# A nanobody against the helices and loops of a DUF7700 domain

A protein surface that mixes charged and nonpolar side chains poses a problem of solvation. Covering hydrocarbon is favorable, but nearby polar groups may lose their water in the process and need new partners. The DUF7700 domain-containing protein from a Gammaproteobacteria bacterium presents such a surface, here to a 122-residue nanobody. All structures and outcomes below are computed; none has been measured.

Target sequence: MPADTTTLDMIEAGDLLFAVEYRHVGSEEGPSVHVFGEIDGTQEEILRFDCFNKAPHYHYGFSYIDQPAIPIDTTAVGDPLEWVCGRIQKRLPEMLTKAGAPMLSASCDPERLEEVAVTLEKRAHELTLDSS

Starting nanobody: QVQLQESGGGLVQAGGSLRLSCAASGNIYSISYAGWYRQAPGKEREFVAGISSSGRTYYADSVKGRFTISRDNAKNTVYLQMNSLKPEDTAVYYCAVIVYLDSNSGSKKAYWGQGTQVTVSS

Structure prediction before any mutation:
């Protein structure tokens, strides 16, 4: 089931759109950070980072039908949300390439992505505060 | 069980300064995020300032350059230095924290303080 983007406040960086929402999935909950891009006229979820309180993980969405979870190793990286926002700020072109969408790397302006990452992190914290 | 205690509010003339404190007590491993929010009568609660575990700070445009958030991790205390206060800063100020209750990421919890009144007279 694709994300319902009609209710999310989108943050634009070129051809990329970013959003964050708070999700409850089974016994897990936390901020989910979405990265969307336009591929051949269709808006696709390229990456989703589920910064859940249990088993935080992320998915590449664009290149396959089933999205296997890739763990975020909190022992190695610390806080999942801060790690994710750092990835968006500094490593997004590499992740887009791995997701099968290297053409979207032209939208990765470092100064704009820093603004995006800061905004996403702030929103995620506020959503977490409101969910309690 | 975690509790937050705000202090430092009060009545001050425009142009003055106040320093708010938010002391977190209870079974806390560390503070992941802390923020200050405010609510004026008849208005929705709004964000004022925040600070992450790595020390990154965030400010609402209306307070940028006048307010400074900081934290003392040894005391589990968060501060808001408010300078150049204006009547529109009048509100109840709430501290909010996201804490780790233990050393794993699954123990994060959010807590809110009871609020402290700040009144800025013209």
């Amino acid at each position: 089931m694709p994300a319902d983007t009609t209710t999310l406040d989108m943050i634009e960086a070129g051809d990329l759109l970013f959003a964050v929402e708070y999700r409850h999935v089974g016994s897990e909950e936390g901020p989910s950070v979405h990265v969307f891009g336009e591929i051949d006229g269709t808006q696709e979820e390229i990456l989703r980072f589920d910064c859940f309180n249990k088993a935080p993980h992320y998915h590449y969405g664009f290149s396959y039908i089933d999205q296997p979870a890739i763990p975020i190793d909190t022992t190695a990286v610390g806080d999942p949300l801060e790690w994710v926002c750092g990835r968006i700020q500094k490593r997004l072109p590499e992740m887009l390439t791995k997701a099968g969408a290297p053409m979207l790397s032209a939208s990765c302006d470092p100064e704009r992505l820093e603004e995006v990452a800061v905004t996403l992190e702030k929103r995620a914290h506020e959503l977490t505060l409101d969910s309690s | 069980q975690v509790q937050l205690q705000e202090s430092g509010g009060g009545l001050v003339q425009a142009g003055g300064s106040l320093r708010l404190s938010c002391a977190a007590s209870g079974n806390i491993y560390s503070i992941s995020y802390a923020g200050w929010y405010r609510q004026a009568p008849g208005k929705e609660r709004e964000f004022v300032a925040g600070i992450s575990s790595s020390g990154r700070t965030y400010y609402a445009d209306s307070v940028k350059g006048r307010f400074t958030i900081s934290r003392d991790n040894a005391k589990n205390t968060v501060y808001l230095q408010m300078n150049s206060l204006k009547p529109e800063d009048t509100a109840v100020y709430y501290c909010a924290v996201i804490v780790y209750l233990d050393s794993n990421s699954g123990s994060k919890k959010a807590y809110w303080g009871q609020g402290t009144q700040v009144t800025v007279s013209s």

Residues are numbered sequentially along each chain, not by an antibody scheme. The site comprises a helical stretch from target V118 to D130, a patch around D79 and E82, and a loop containing N53. Each round edits the working design, the best so far, and is compared with it.

## CDR2 and CDR3 across the site

Round 1 combines Y58F in CDR2 with Y100F in CDR3. Binder Y58 lies against target V118, E121 and K122 and hydrogen-bonds to E121, while Y100 hydrogen-bonds to target D79. The variant ranks better and becomes the working design. Both hydrogen bonds disappear, but F58 keeps the same neighbors and F100 rests against D79. The hydroxyls may not repay the cost of leaving water, though neither edit can be credited alone.

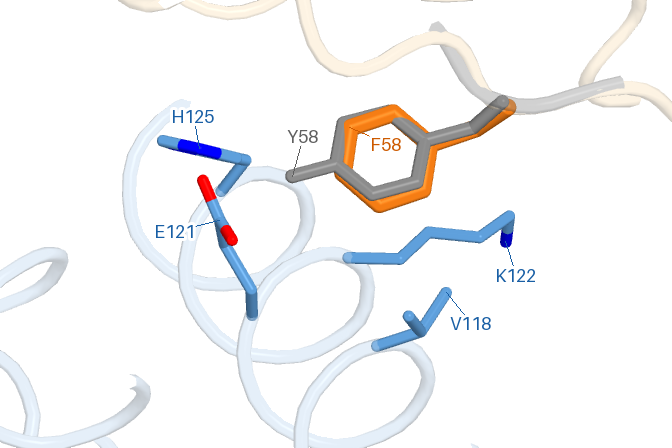
Y58F beside target V118, E121, K122 and H125, with the old side chain gray, the new one orange and target residues blue. Only one of the repeated predictions is pictured each time, with dashes for its possible hydrogen bonds; the description keeps to bonds found in a majority of the models.

Round 2 makes S103P and A110G in CDR3, where S103 has no lasting target contact and A110 touches target L129. The ranking is essentially unchanged, and neither edit is kept. P103 remains uninvolved, while the G110 backbone hydrogen-bonds to target S132, perhaps offsetting the lost methyl contact.

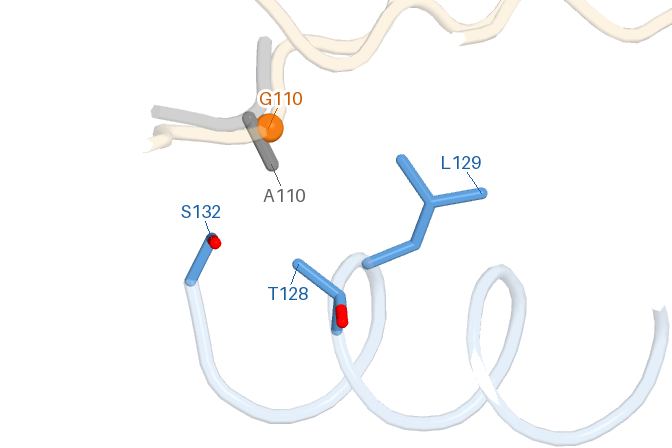
A110G near target T128, L129 and S132.

Round 3, S105D, replaces a CDR3 serine lying against target T74 and G78. Predicted binding stays level, so serine remains. D105 only grazes target N53, but hydrogen bonds from binder S32 to D79 and R56 to Q89 may compensate.

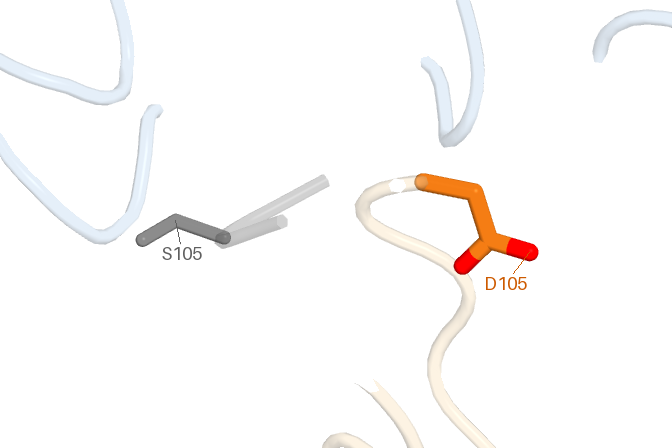
S105D, with the old binder laid onto the new pose and no target residue close enough to draw.

In round 4, S52K lengthens a CDR2 residue that just reaches target E82, E121 and H125. The variant comes out even in the prediction and is set aside. K52 forms salt bridges with D79 and E121 and hydrogen-bonds to H125, but binder S53 loses a hydrogen bond to E82, R56 leaves V118 and I98 leaves H125. The lysine seems to gain its contacts at its neighbors' expense.

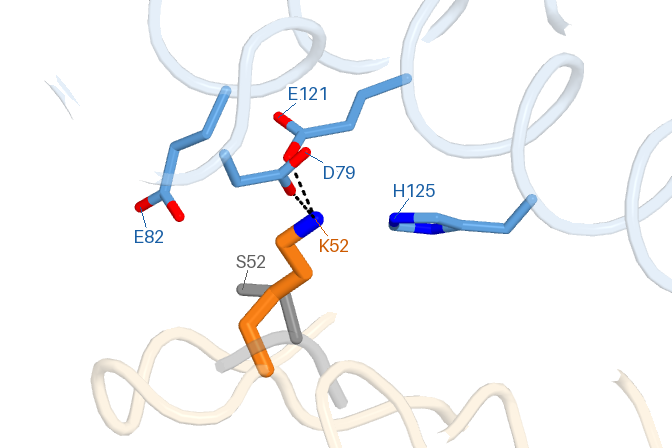
S52K among target D79, E82, E121 and H125.

## The faces toward H125 and E82

Round 5 pairs Y33K with F58H. Binder Y33, in CDR1, covers target H125 and L129, and F58 covers V118, E121 and K122. The variant ranks far worse and is discarded. It cannot be placed reliably on the target, so its contacts are unknown. Making both helix-facing residues more polar plausibly removes needed packing.

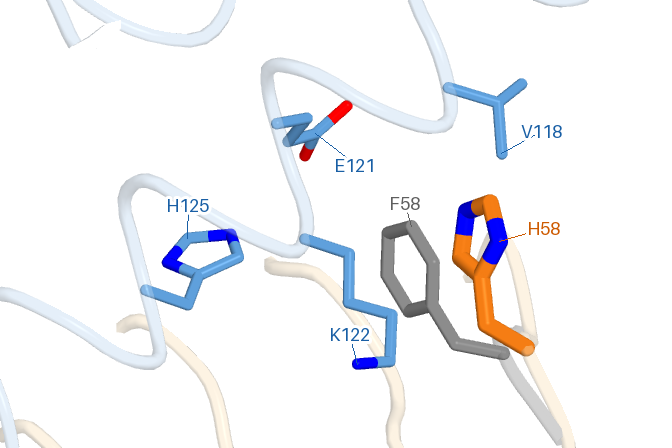
F58H near target V118, E121, K122 and H125, with the variant laid onto the earlier design's pose.

Round 6 introduces S54R and I98P. Binder S54, in CDR2, lightly touches target E82, whereas I98, in CDR3, sits against H125, T128 and L129. The pair is predicted to weaken binding greatly and is dropped. Again no dependable binding geometry emerges. Proline could distort CDR3 and strip away packing, or arginine could crowd the E82 patch.

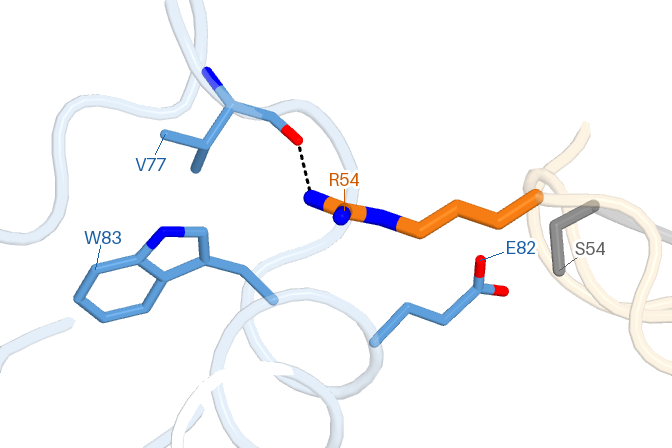
S54R near target V77, E82 and W83.

Round 7 combines Y33K, R56L and G106D. Binder Y33 covers H125 and L129, R56 in CDR2 touches V118 and forms a salt bridge with E121, and G106 in CDR3 skirts target F52, N53, T74 and P80. This variant falls far behind in the prediction and is rejected, its placement uncertain. Y33K recurs from round 5, which makes it suspect, but the removed salt bridge or added acid could also contribute.

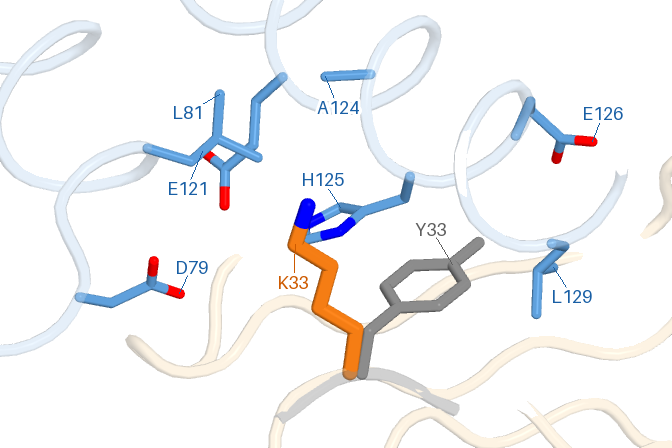
Y33K near target D79, E121, H125 and L129, with the variant laid onto the earlier design's pose.

## The N53 loop and the V118 patch

Round 8, S107Q, alters a CDR3 residue in faint contact with target N53. It ranks about the same and is not retained. Q107 hydrogen-bonds to the N53 backbone, a bond that probably gains little over bonding to water.

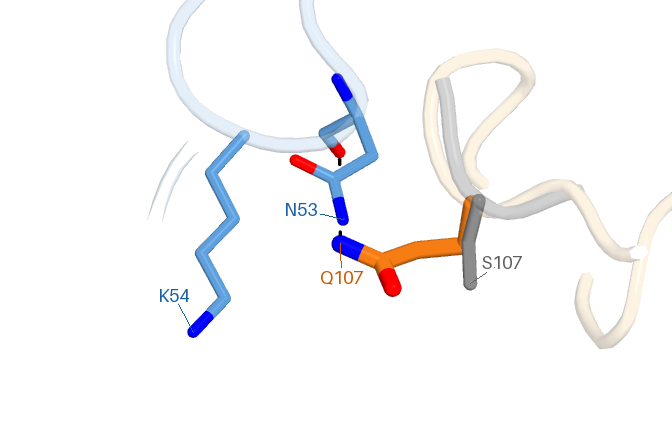
S107Q beside target N53 and K54.

Round 9 tests F58E, replacing the ring over target V118, E121 and K122. The modelled interface deteriorates, so phenylalanine stays. E58 touches only K122, and binder R56 also loses V118. The likely costs are lost nonpolar cover and a negative charge near E121.

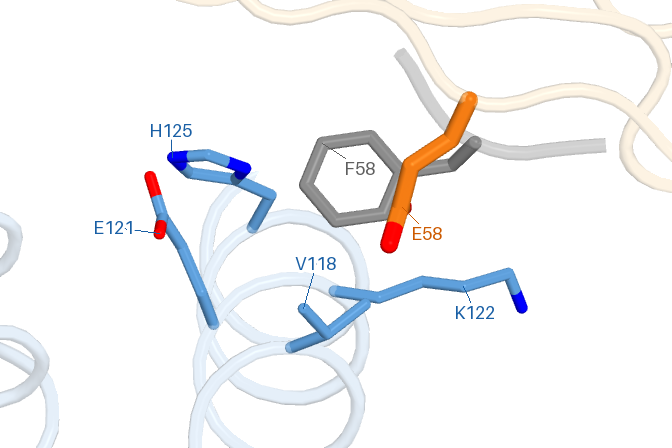
F58E facing target V118, E121, K122 and H125.

Round 10, G106A, adds a methyl group where glycine brushes target F52, N53, T74 and P80. The variant is predicted to bind better and becomes the working design. A106 nestles against N53 and P56, and framework W112 regains a hydrogen bond to the L129 backbone. The methyl probably fills a small gap and may also restrain the loop.

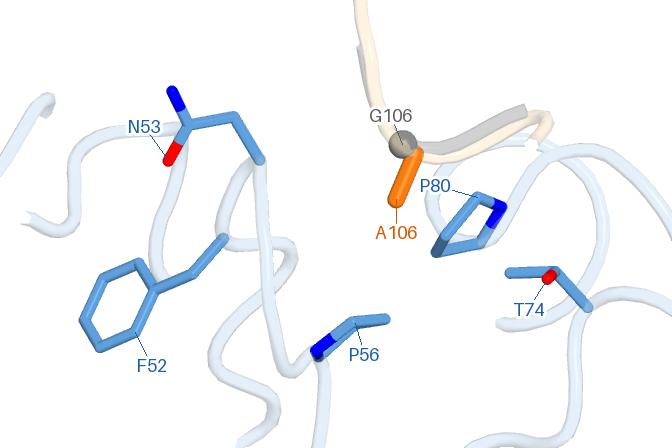
G106A among target F52, N53, P56, T74 and P80.

Round 11, S107D, returns to the serine at the fringe of target N53. The prediction hardly moves, and the edit is left behind. D107 stays just as peripheral, presumably keeping its charge solvated, and the W112 hydrogen bond lapses.

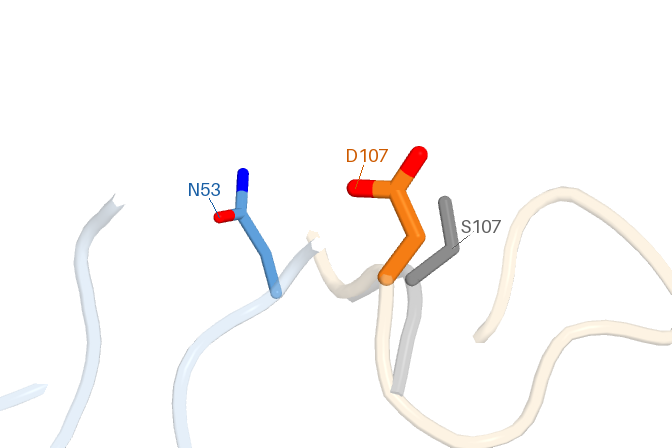
S107D beside target N53.

## CDR1, CDR2 and the flanks of CDR3

Round 12 brings together I28F, S54G and A110G. Binder I28, in CDR1, makes no sustained target contact, S54 grazes E82, and A110 touches L129. The modelled interface improves, and all three edits enter the working design. F28 still has no steady partner, while the backbones of G54 and G110 hydrogen-bond to target E82 and S132, respectively. Glycine may ease these close approaches, but no edit is isolated, and A110G brought no gain alongside S103P.

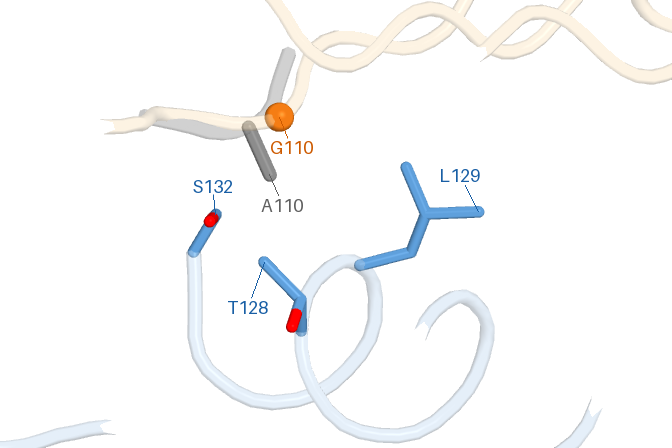
A110G next to target T128, L129 and S132.

Round 13 makes Y33D and A106F, replacing the binder's ring on target H125 and its methyl against N53 and P56. The variant is predicted to bind much worse and is abandoned. D33 still contacts H125 but lies near the like charges of D79 and E82. F106 shifts toward T74, G78, D79 and P80, and binder F100 loses D79. Repulsion, crowding or both could be responsible.

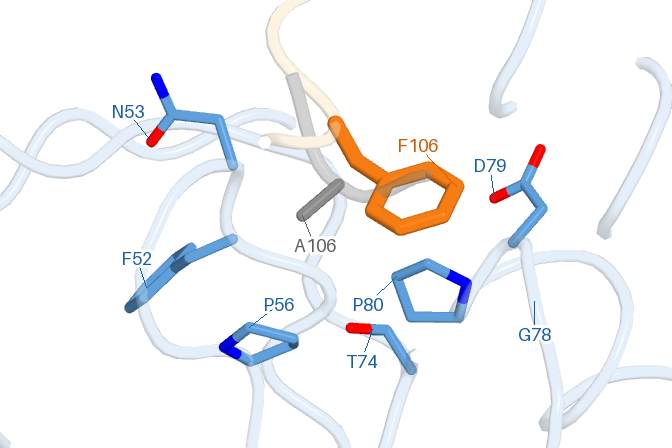
A106F near target N53, P56, T74, G78, D79 and P80.

Round 14 joins S107R and Y111D in CDR3, at residues that only skim target N53 and L129, respectively. It ranks far worse, leaving the working design intact. R107 hydrogen-bonds to H125, D111 has no stable contact, and binder S105 and A106 lose their hold on G78, N53 and P56. The loop appears to be displaced, though either edit could be the cause.

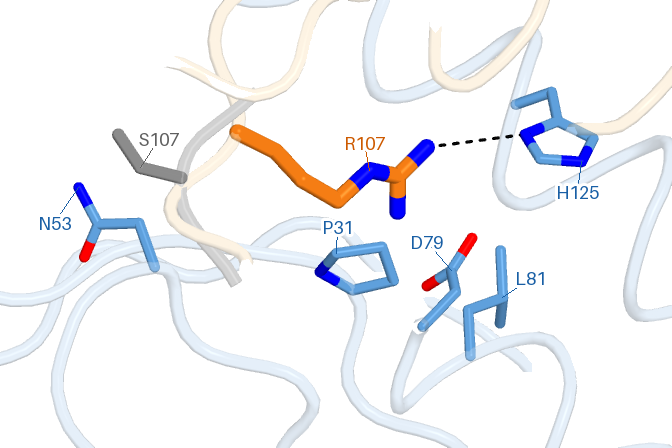
S107R near target P31, N53, D79, L81 and H125.

Round 15, Y111I, changes only the tyrosine at the margin of target L129. The variant ranks level and is not adopted. I111 is equally marginal, suggesting that the ring is dispensable.

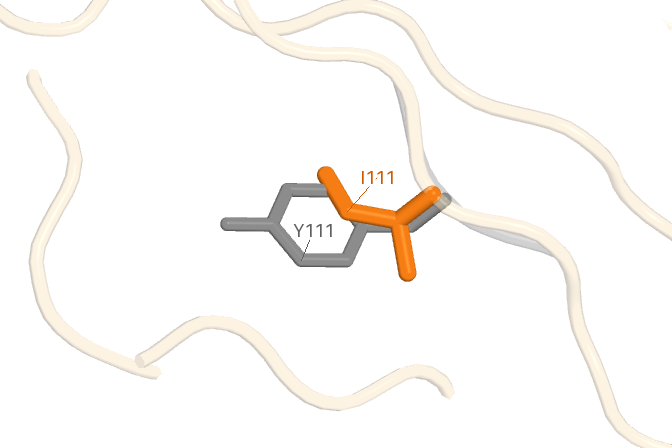
Y111I, with no target residue close enough to draw.

Round 16, V97L, enlarges a CDR3 residue that scarcely meets target L129. Predicted binding is much the same, so valine stays. L97 reaches the target no better, which probably explains the indifference.

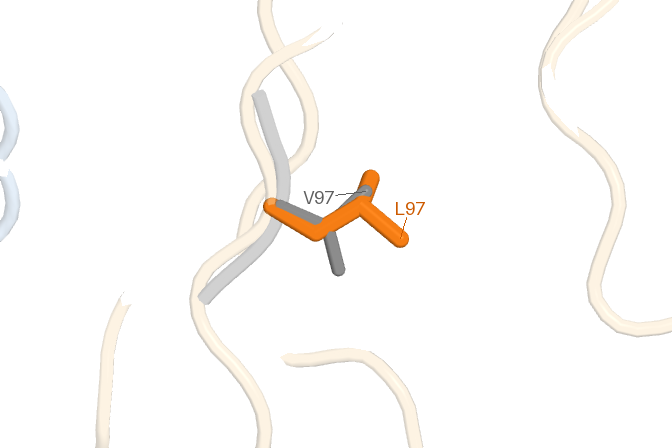
V97L, with no target residue near enough to show.

Round 17, S105T, adds a methyl to the serine resting on target G78. The ranking holds steady, and serine is kept. T105 hydrogen-bonds to the backbones of G78 and D79, apparently an even exchange for the earlier contact.

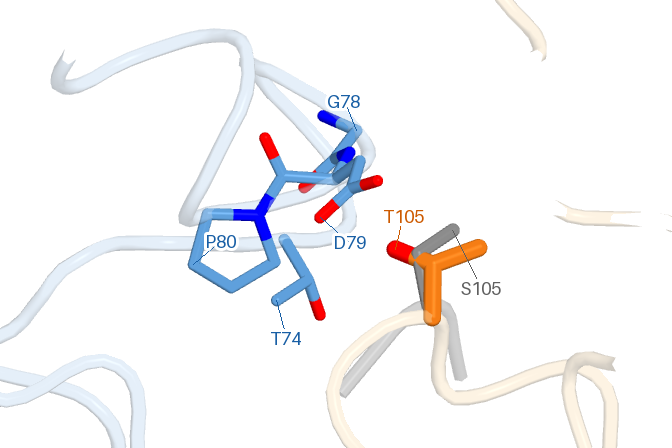
S105T beside target T74, G78, D79 and P80.

## What the target asks of a binder

The best design is that of round 12, carrying I28F, S54G, Y58F, Y100F, G106A and A110G. It ranks far better than the start, and its interface is confidently predicted.

Final nanobody: QVQLQESGGGLVQAGGSLRLSCAASGNFYSISYAGWYRQAPGKEREFVAGISSGGRTFYADSVKGRFTISRDNAKNTVYLQMNSLKPEDTAVYYCAVIVFLDSNSASKKGYWGQGTQVTVSS

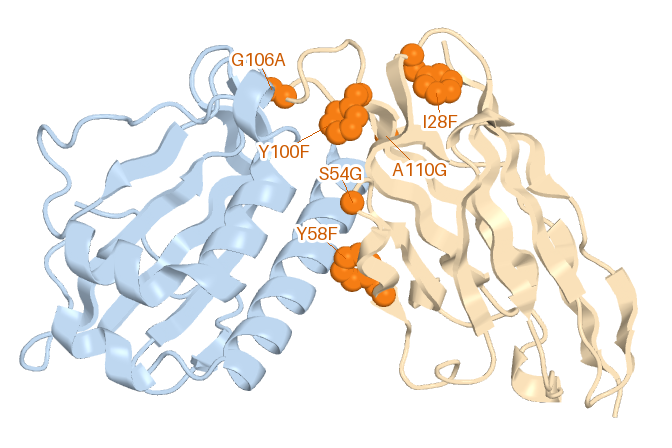
The final complex, with the target pale blue, the binder pale orange and side chains that differ from the start as orange spheres.

The predictions favor aromatic and aliphatic cover along the target helix. Binder F58 spans V118 to H125, Y33 and I98 meet H125, and Y37, A96, I98 and W112 gather around L129, with F47 against K122. Polar contacts complete the modelled interface: binder R56 pairs with E121, K108 with D79, S53 and the G54 backbone with E82, and the G110 backbone with S132. Phenylalanine serves at binder position 100, and a small nonpolar side chain suits 106. Positions 97, 105, 107 and 111 tolerate some substitutions without predicted gain.

The predictions disfavor an acid at binder position 58. Charge at 33, proline at 98, bulk at 54 or 106, and R107 with D111 also warrant caution, although each appears only in combined edits. Extra hydrogen bonds and salt bridges are no guarantee of better predicted binding, especially when they displace existing packing.